# Fitting a nanobody to a DUF1508 domain

How can a nanobody grip a surface where greasy side chains lie among charges of both signs? The site on this DUF1508 domain-containing protein from Oceanospirillales is largely helical, with methionine, valine and cysteine close to arginine, lysine and glutamate. A binder has to cover the nonpolar atoms while leaving each charge a partner or access to water.

Target sequence: MPFTFEISPAEQGLQHFRLLDGQGNTLILGGEYETKELTESVIQKVRVGSMMSQFIAKCATPDGGMFFVIKDESGTVLAKSELFENEMDFNNTLHKVRESACIAQISYS

Starting nanobody: EVQLVESGGGLVQAGESLRLSCAASGSISSFLLSGWYRQPPGKQREGVAAITRAGFSKYAESVKGRFAISKANAKNTVYLQMNSLRPEDTAVYYCKVVLNNREYWGQGTQVTVSS

Folding the sequences together gives this model.
Amino acid sequence: MPFTFEISPAEQGLQHFRLLDGQGNTLILGGEYETKELTESVIQKVRVGSMMSQFIAKCATPDGGMFFVIKDESGTVLAKSELFENEMDFNNTLHKVRESACIAQISYS
Amino acid sequence: EVQLVESGGGLVQAGESLRLSCAASGSISSFLLSGWYRQPPGKQREGVAAITRAGFSKYAESVKGRFAISKANAKNTVYLQMNSLRPEDTAVYYCKVVLNNREYWGQGTQVTVSS
Repeated sequence: MPFTFEISPAEQGLQHFRLLDGQGNTLILGGEYETKELTESVIQKVRVGSMMSQFIAKCATPDGGMFFVIKDESGTVLAKSELFENEMDFNNTLHKVRESACIAQISYS
Repeated sequence: EVQLVESGGGLVQAGESLRLSCAASGSISSFLLSGWYRQPPGKQREGVAAITRAGFSKYAESVKGRFAISKANAKNTVYLQMNSLRPEDTAVYYCKVVLNNREYWGQGTQVTVSS
């Protein structure tokens, strides 16, 4: 199964998105947006940002957890990964996102 | 509104090359992202390659080193050069572009690679 950006309803008529791998696991999460169109526009920025290292920040928590975010040109965080407890899983997921987000299709649920 | 027309598909033998073209009804220099997708027989459509406005490109693992995406702004055309074709590359190939936060898709062109 190919990787997919899934747009789905959130609370109070808002929309959100996540990037899913071929098994349905969430790789990155977006925010909440007023419309599907706004959500789609953020996804386009995430696709481009995933291809460019200056738009990706690697983050750590005090407890040694790791995650990454994808930002826009102004530095606004558009999407973030789950927390990882080991570097191998972190690097594998980041690699998958960077290879697949730019070509992942949008689905609606 | 953007209209896209793919061409260049056909029947070829394994190991041969094809070049797909995607002619756009607008200035492709305005497209945030352009790409190629394919749908193999009986399977879901999958991404093949994408190129940004600035010219950065990425490829699906299965085509890296064999396919090259490019664009010619003066001709309003996006290309996919497909070398060393394999039977598993058999699919309908679609062009997609992003303009003003919307995706636009072509109608597709058939590529068939025989062994």

All structures and outcomes here are computed predictions about the interface, and none is a measurement. Residues are numbered sequentially along each chain, without an antibody numbering scheme. Every replacement is in the nanobody, and each mutant is built on and compared with the current lead, initially the starting sequence.

## CDR2 and its surroundings

What does K58R, in CDR2, do to the starting design?

Prediction: It is highly damaging. The binder's K58 lies against target M51 and C102 and forms a salt bridge with target E99. Arginine keeps the charge but has a broader tip, and the mutant cannot be placed reliably on the target. The original contacts do not explain so large a loss.

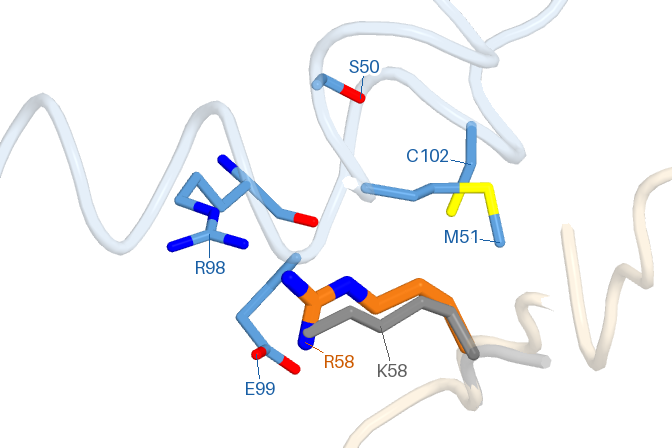
K58R overlaid on the earlier pose near target M51, R98, E99 and C102, with the old side chain gray, the new one orange and target residues blue. These views use one predicted model apiece and draw its polar contacts as dashes; the text counts only contacts that most of the models share.

How does F56S, in the same loop, fare?

Prediction: This mutant is a much poorer predicted binder. The binder's F56 rests against target M52, a favorable pairing of aromatic ring and sulfur-containing side chain. With serine, no dependable complex emerges, perhaps because that nonpolar cover is gone.

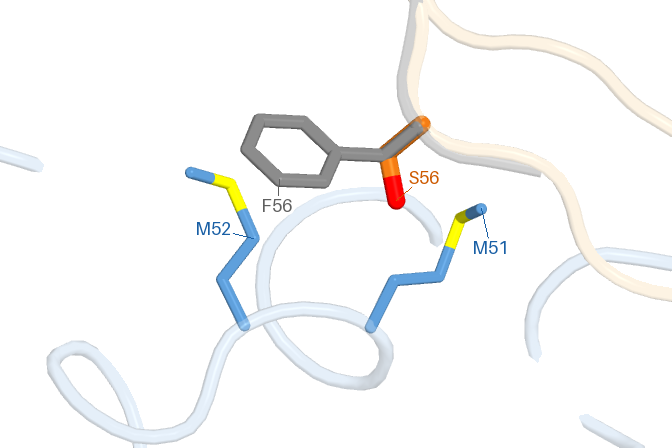
F56S overlaid on the earlier pose, beside target M51 and M52.

What about S57N, one position along?

Prediction: It is severely damaging. The binder's S57 only grazes target M51, yet asparagine leaves the binding arrangement uncertain. So faint a contact offers little explanation, though the loop's shape may depend on this residue.

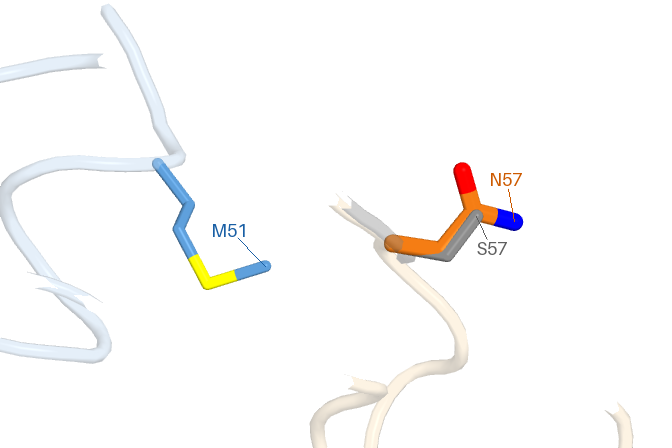
S57N overlaid on the earlier pose, near target M51.

What happens when A50T and F56Y in CDR2 join K96R in CDR3?

Prediction: The result is a far poorer predicted binder, with no trustworthy placement. In the current lead, A50 touches target C102, F56 meets target M52, and K96 sits near the like charge of target R47. Threonine adds bulk, tyrosine adds a hydroxyl and arginine preserves the possible repulsion, but their effects cannot be separated.

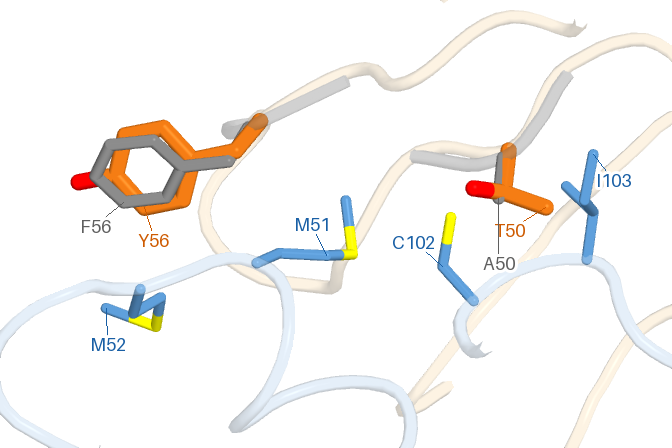
F56Y and A50T overlaid on the earlier pose, with target M51, M52, C102 and I103.

And L33G in CDR1, together with F56S and S57L?

Prediction: This set is very damaging, and the complex becomes ill-defined. Glycine removes the side chain that leans on target R47, serine removes the ring beside target M52, and leucine enlarges a residue at the edge of target M51. F56S alone already causes a large loss, so we learn little about the other two.

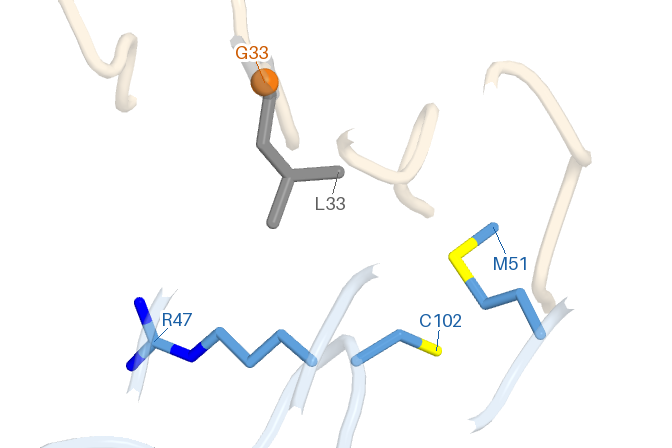
L33G overlaid on the earlier pose, with target R47, M51 and C102.

## Across CDR3 and CDR2

How does the CDR3 pair V98I and N101W perform?

Prediction: It gives a better predicted binder and becomes the current lead. The binder's I98 keeps valine's contact with target Q44. Where N101 touched target S41, W101 spreads across Q44, K45 and V48 of that helix. Its broad ring plausibly suits both the valine and the carbon stems of the polar residues, although neither replacement is tested alone. Elsewhere, binder K58 settles against target E99, while binder L32 and F56 lose their hold on target V48 and M52, respectively.

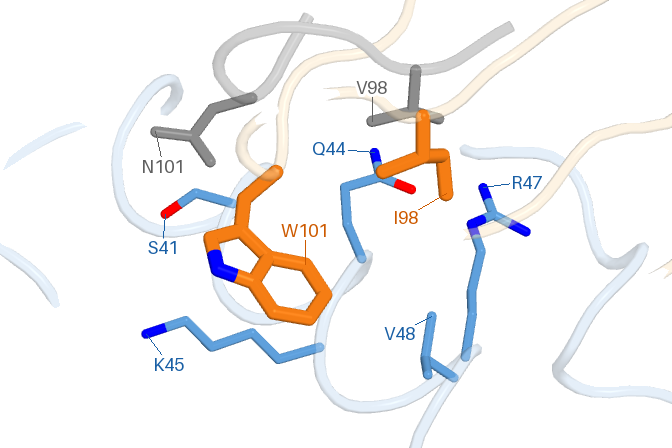
N101W and V98I, with target S41, Q44, K45, R47 and V48.

What follows from T52Y in CDR2?

Prediction: It is strongly damaging. The binder's T52 sits against target M51, and with tyrosine there the nanobody finds no convincing position. The large ring may not fit the space that threonine occupies.

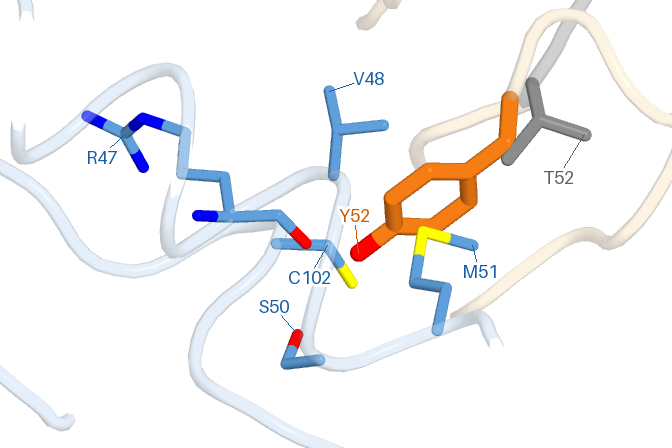
T52Y overlaid on the earlier pose, near target V48, M51 and C102.

What is the effect of combining F56Y and K58H in CDR2 with E103D in CDR3?

Prediction: The mutant is a much poorer predicted binder, and its orientation is unresolved. In the current lead, F56 only brushes target M51, K58 pairs with target E99, and E103 both hydrogen-bonds to target Q44 and pairs with target R47. Histidine is mostly neutral and aspartate has less reach than glutamate, so both salt bridges could suffer. No single replacement can be blamed.

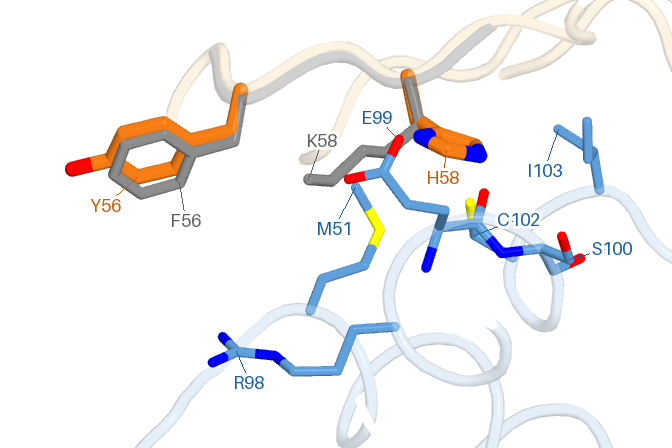
K58H and F56Y overlaid on the earlier pose, with target M51, R98, E99 and C102.

How does position 52 respond to T52S?

Prediction: The replacement is advantageous and is carried forward. Serine keeps the contact with target M51 while shedding threonine's methyl group. No new partner accounts for the gain, but an unbranched polar residue may sit more easily here.

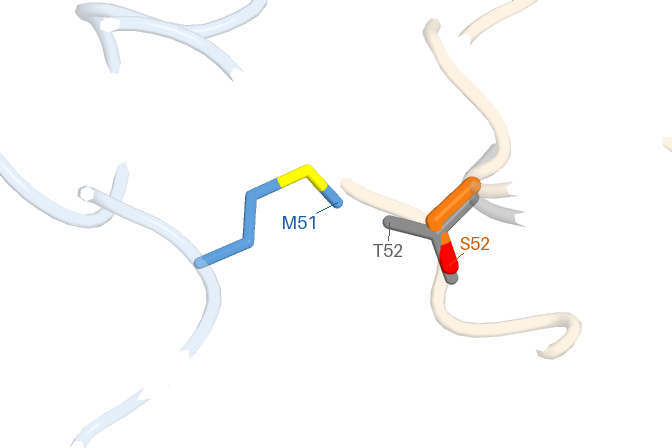
T52S beside target M51.

What do K96E and W101L do together in CDR3?

Prediction: They are highly damaging, leaving no credible model of the complex. Glutamate might be expected to relieve the repulsion between binder K96 and target R47, but leucine offers less surface than W101 to target Q44, K45 and V48. Losing the ring is a plausible cause, while the value of the charge reversal remains unknown.

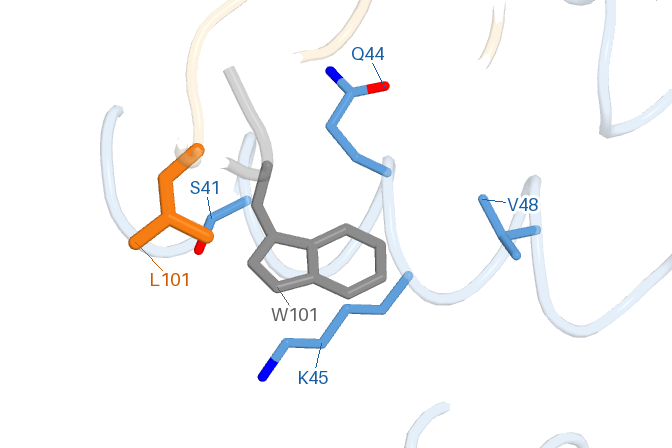
W101L overlaid on the earlier pose, with target S41, Q44, K45 and V48.

## Around the target's methionines

What comes of S34M in CDR1 with A54E and K58R in CDR2?

Prediction: This mutant is a better predicted binder, and all three replacements enter the current lead. Binder position 34 has no lasting target contact before or after, while E54 just reaches target M52, which alanine did not. R58 retains lysine's contacts with target C102 and E99, including the salt bridge. It also touches target M51 and hydrogen-bonds to the backbone of target R98, despite approaching that residue's positive charge. Binder A50 loses its contact with target C102.

The credit cannot be divided here. Since K58R alone is very damaging in the starting design, its effect appears to depend on the surrounding sequence.

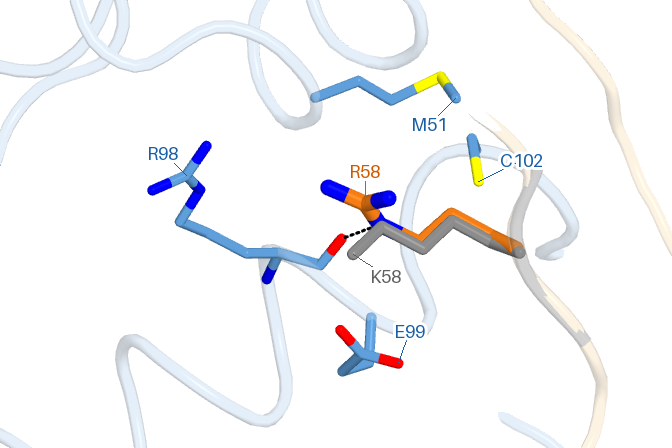
K58R with target M51, R98, E99 and C102.

What does S52N do in this setting?

Prediction: It is advantageous, and the current lead takes on N52. Asparagine lies against target M51 as serine did, so the contacts do not reveal the reason. A compact polar amide may fill the space better or help shape CDR2.

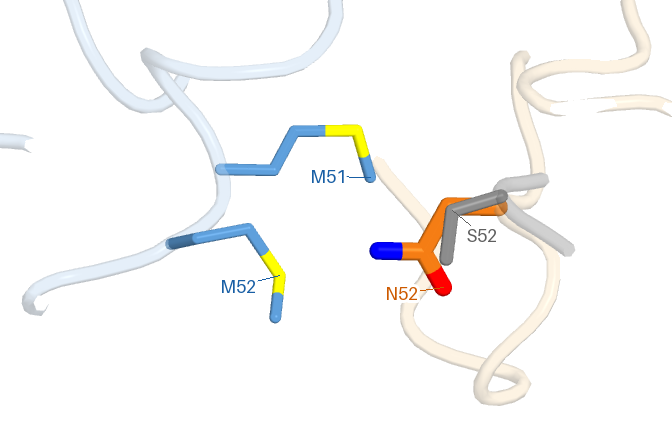
S52N beside target M51 and M52.

How do L33V in CDR1 and S57M in CDR2 fare as a pair?

Prediction: They make a far poorer predicted binder. By now the binder's L33 lies against target M51 and C102. The shorter valine loses both and meets target V48, as does binder L32. M57 gives up serine's faint touch on target M51. Leucine's reach may matter, although position 57 is also sensitive and could share the blame.

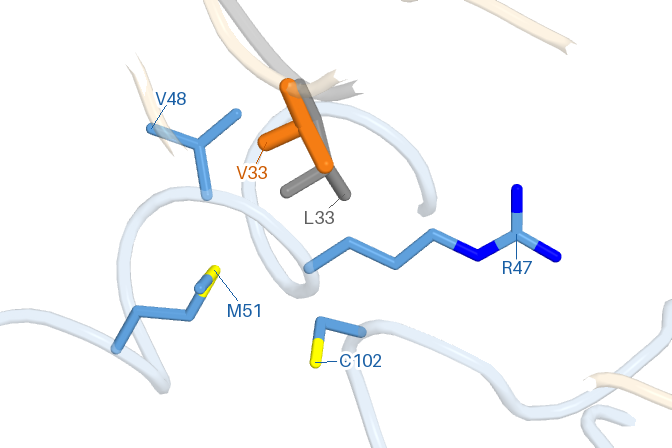
L33V with target R47, V48, M51 and C102.

What is the outcome of E54V in CDR2?

Prediction: The mutant is a poorer predicted binder. The binder's E54 skims target M52, whereas valine makes no persistent contact. That small difference is a weak explanation, but a charged side chain may suit this peripheral position better than a greasy one.

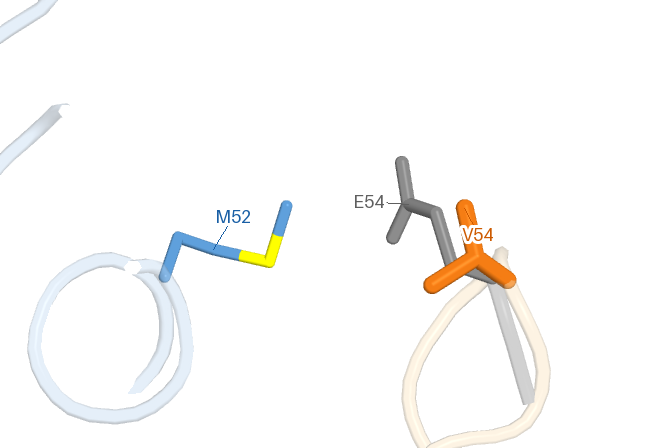
E54V near target M52.

## Contacts from all three loops

What if L33T, F56Y and R102V change all three loops at once?

Prediction: The combination is severely damaging, with no reliable bound arrangement. In the current lead, L33 covers target M51 and C102, F56 again meets target M52, and R102 brushes target Q44. The new hydroxyls at binder positions 33 and 56 may suit those sulfur-containing partners poorly, but no replacement is isolated.

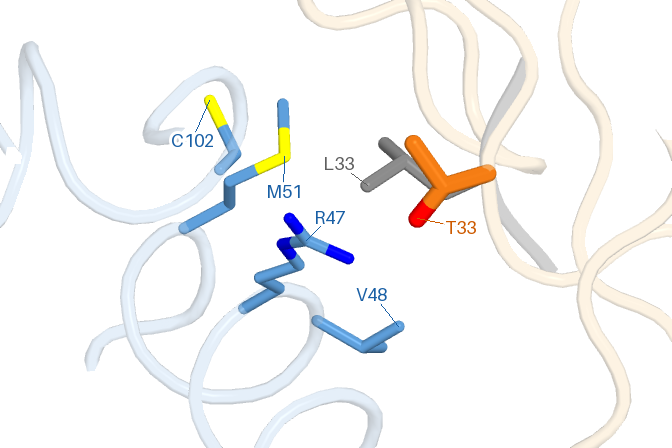
L33T overlaid on the earlier pose, with target R47, V48, M51 and C102.

And L33V in CDR1 paired with E103L in CDR3?

Prediction: This is a much poorer predicted binder, whose position on the target is uncertain. Valine shortens the side chain facing target M51 and C102. Leucine can supply neither E103's hydrogen bond to target Q44 nor its salt bridge with target R47. Either change could contribute.

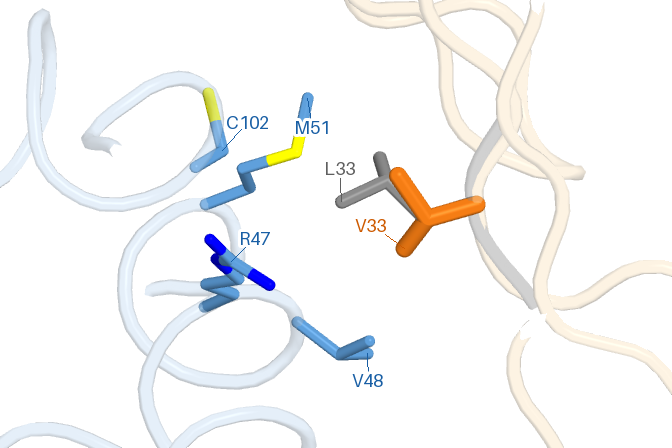
L33V overlaid on the earlier pose, with target R47, V48, M51 and C102.

What happens when R58K restores the original CDR2 lysine?

Prediction: It is tolerated, with essentially no change, and the current lead keeps R58. Lysine preserves the contact with target C102 and the salt bridge with target E99. Both the backbone hydrogen bond to target R98 and the nearby charge repulsion disappear, perhaps offsetting each other. This suggests that the earlier three-part gain owes more to S34M, A54E or both than to arginine.

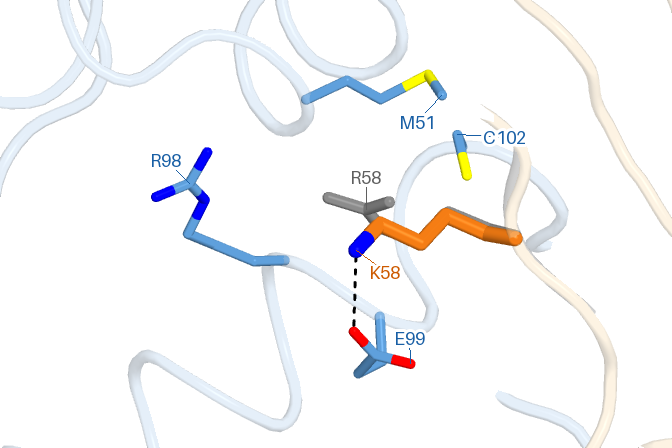
R58K with target M51, R98, E99 and C102.

How does N52L, also in CDR2, compare?

Prediction: It is very damaging. Leucine might seem a natural partner for target M51, which the binder's N52 touches, yet no well-defined complex results. Because leucine is only modestly larger than asparagine, polarity may matter here as well as size.

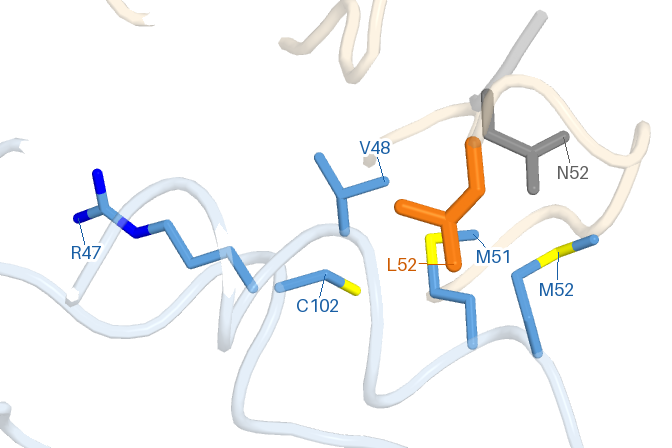
N52L overlaid on the earlier pose, near target V48, M51, M52 and C102.

## What this target asks of a binder

The best design overall carries S34M, T52N, A54E, K58R, V98I and N101W. It is a far better predicted binder than the start, and its interface is modelled with confidence.

Final nanobody: EVQLVESGGGLVQAGESLRLSCAASGSISSFLLMGWYRQPPGKQREGVAAINREGFSRYAESVKGRFAISKANAKNTVYLQMNSLRPEDTAVYYCKVILNWREYWGQGTQVTVSS

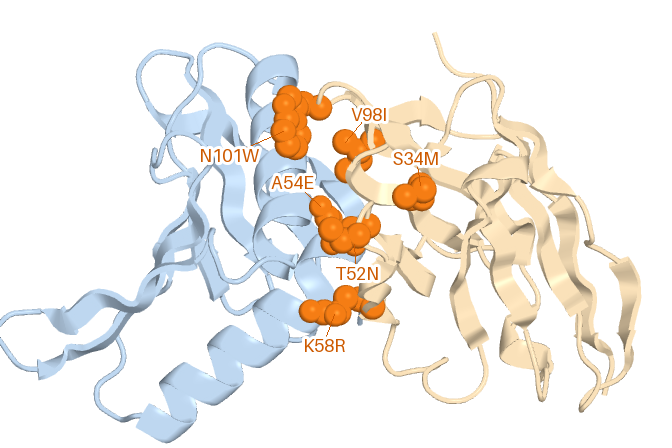
The whole final complex, with the target pale blue, the binder pale orange and side chains that differ from the start shown as orange spheres.

Along the target helix bearing Q44, K45 and V48, the predictions favor a broad aromatic side chain at binder position 101 with isoleucine at 98, a pairing supported only jointly. Binder E103 supplies the long acidic side chain that reaches target Q44 and R47.

Around target M51, M52 and C102, they favor leucine at binder position 33, phenylalanine at 56 and a compact polar residue at 52, with asparagine the best of those tried. Serine is worth keeping at 57, and glutamate is preferred to valine at 54. Binder M34 accompanies a gain but has no established role.

Target E99 pairs with positive side chains at binder positions 58 and 64, and lysine or arginine serves at 58 in the final setting. Framework Y37 meets target I103 and Q105, and framework R45 also meets Q105, though neither binder position is varied.

The predictions argue against tyrosine or leucine at binder position 52, serine at 56 and asparagine at 57. Shortening L33, shrinking W101, replacing E103 and introducing Y56 also call for caution, although each appears only alongside other replacements.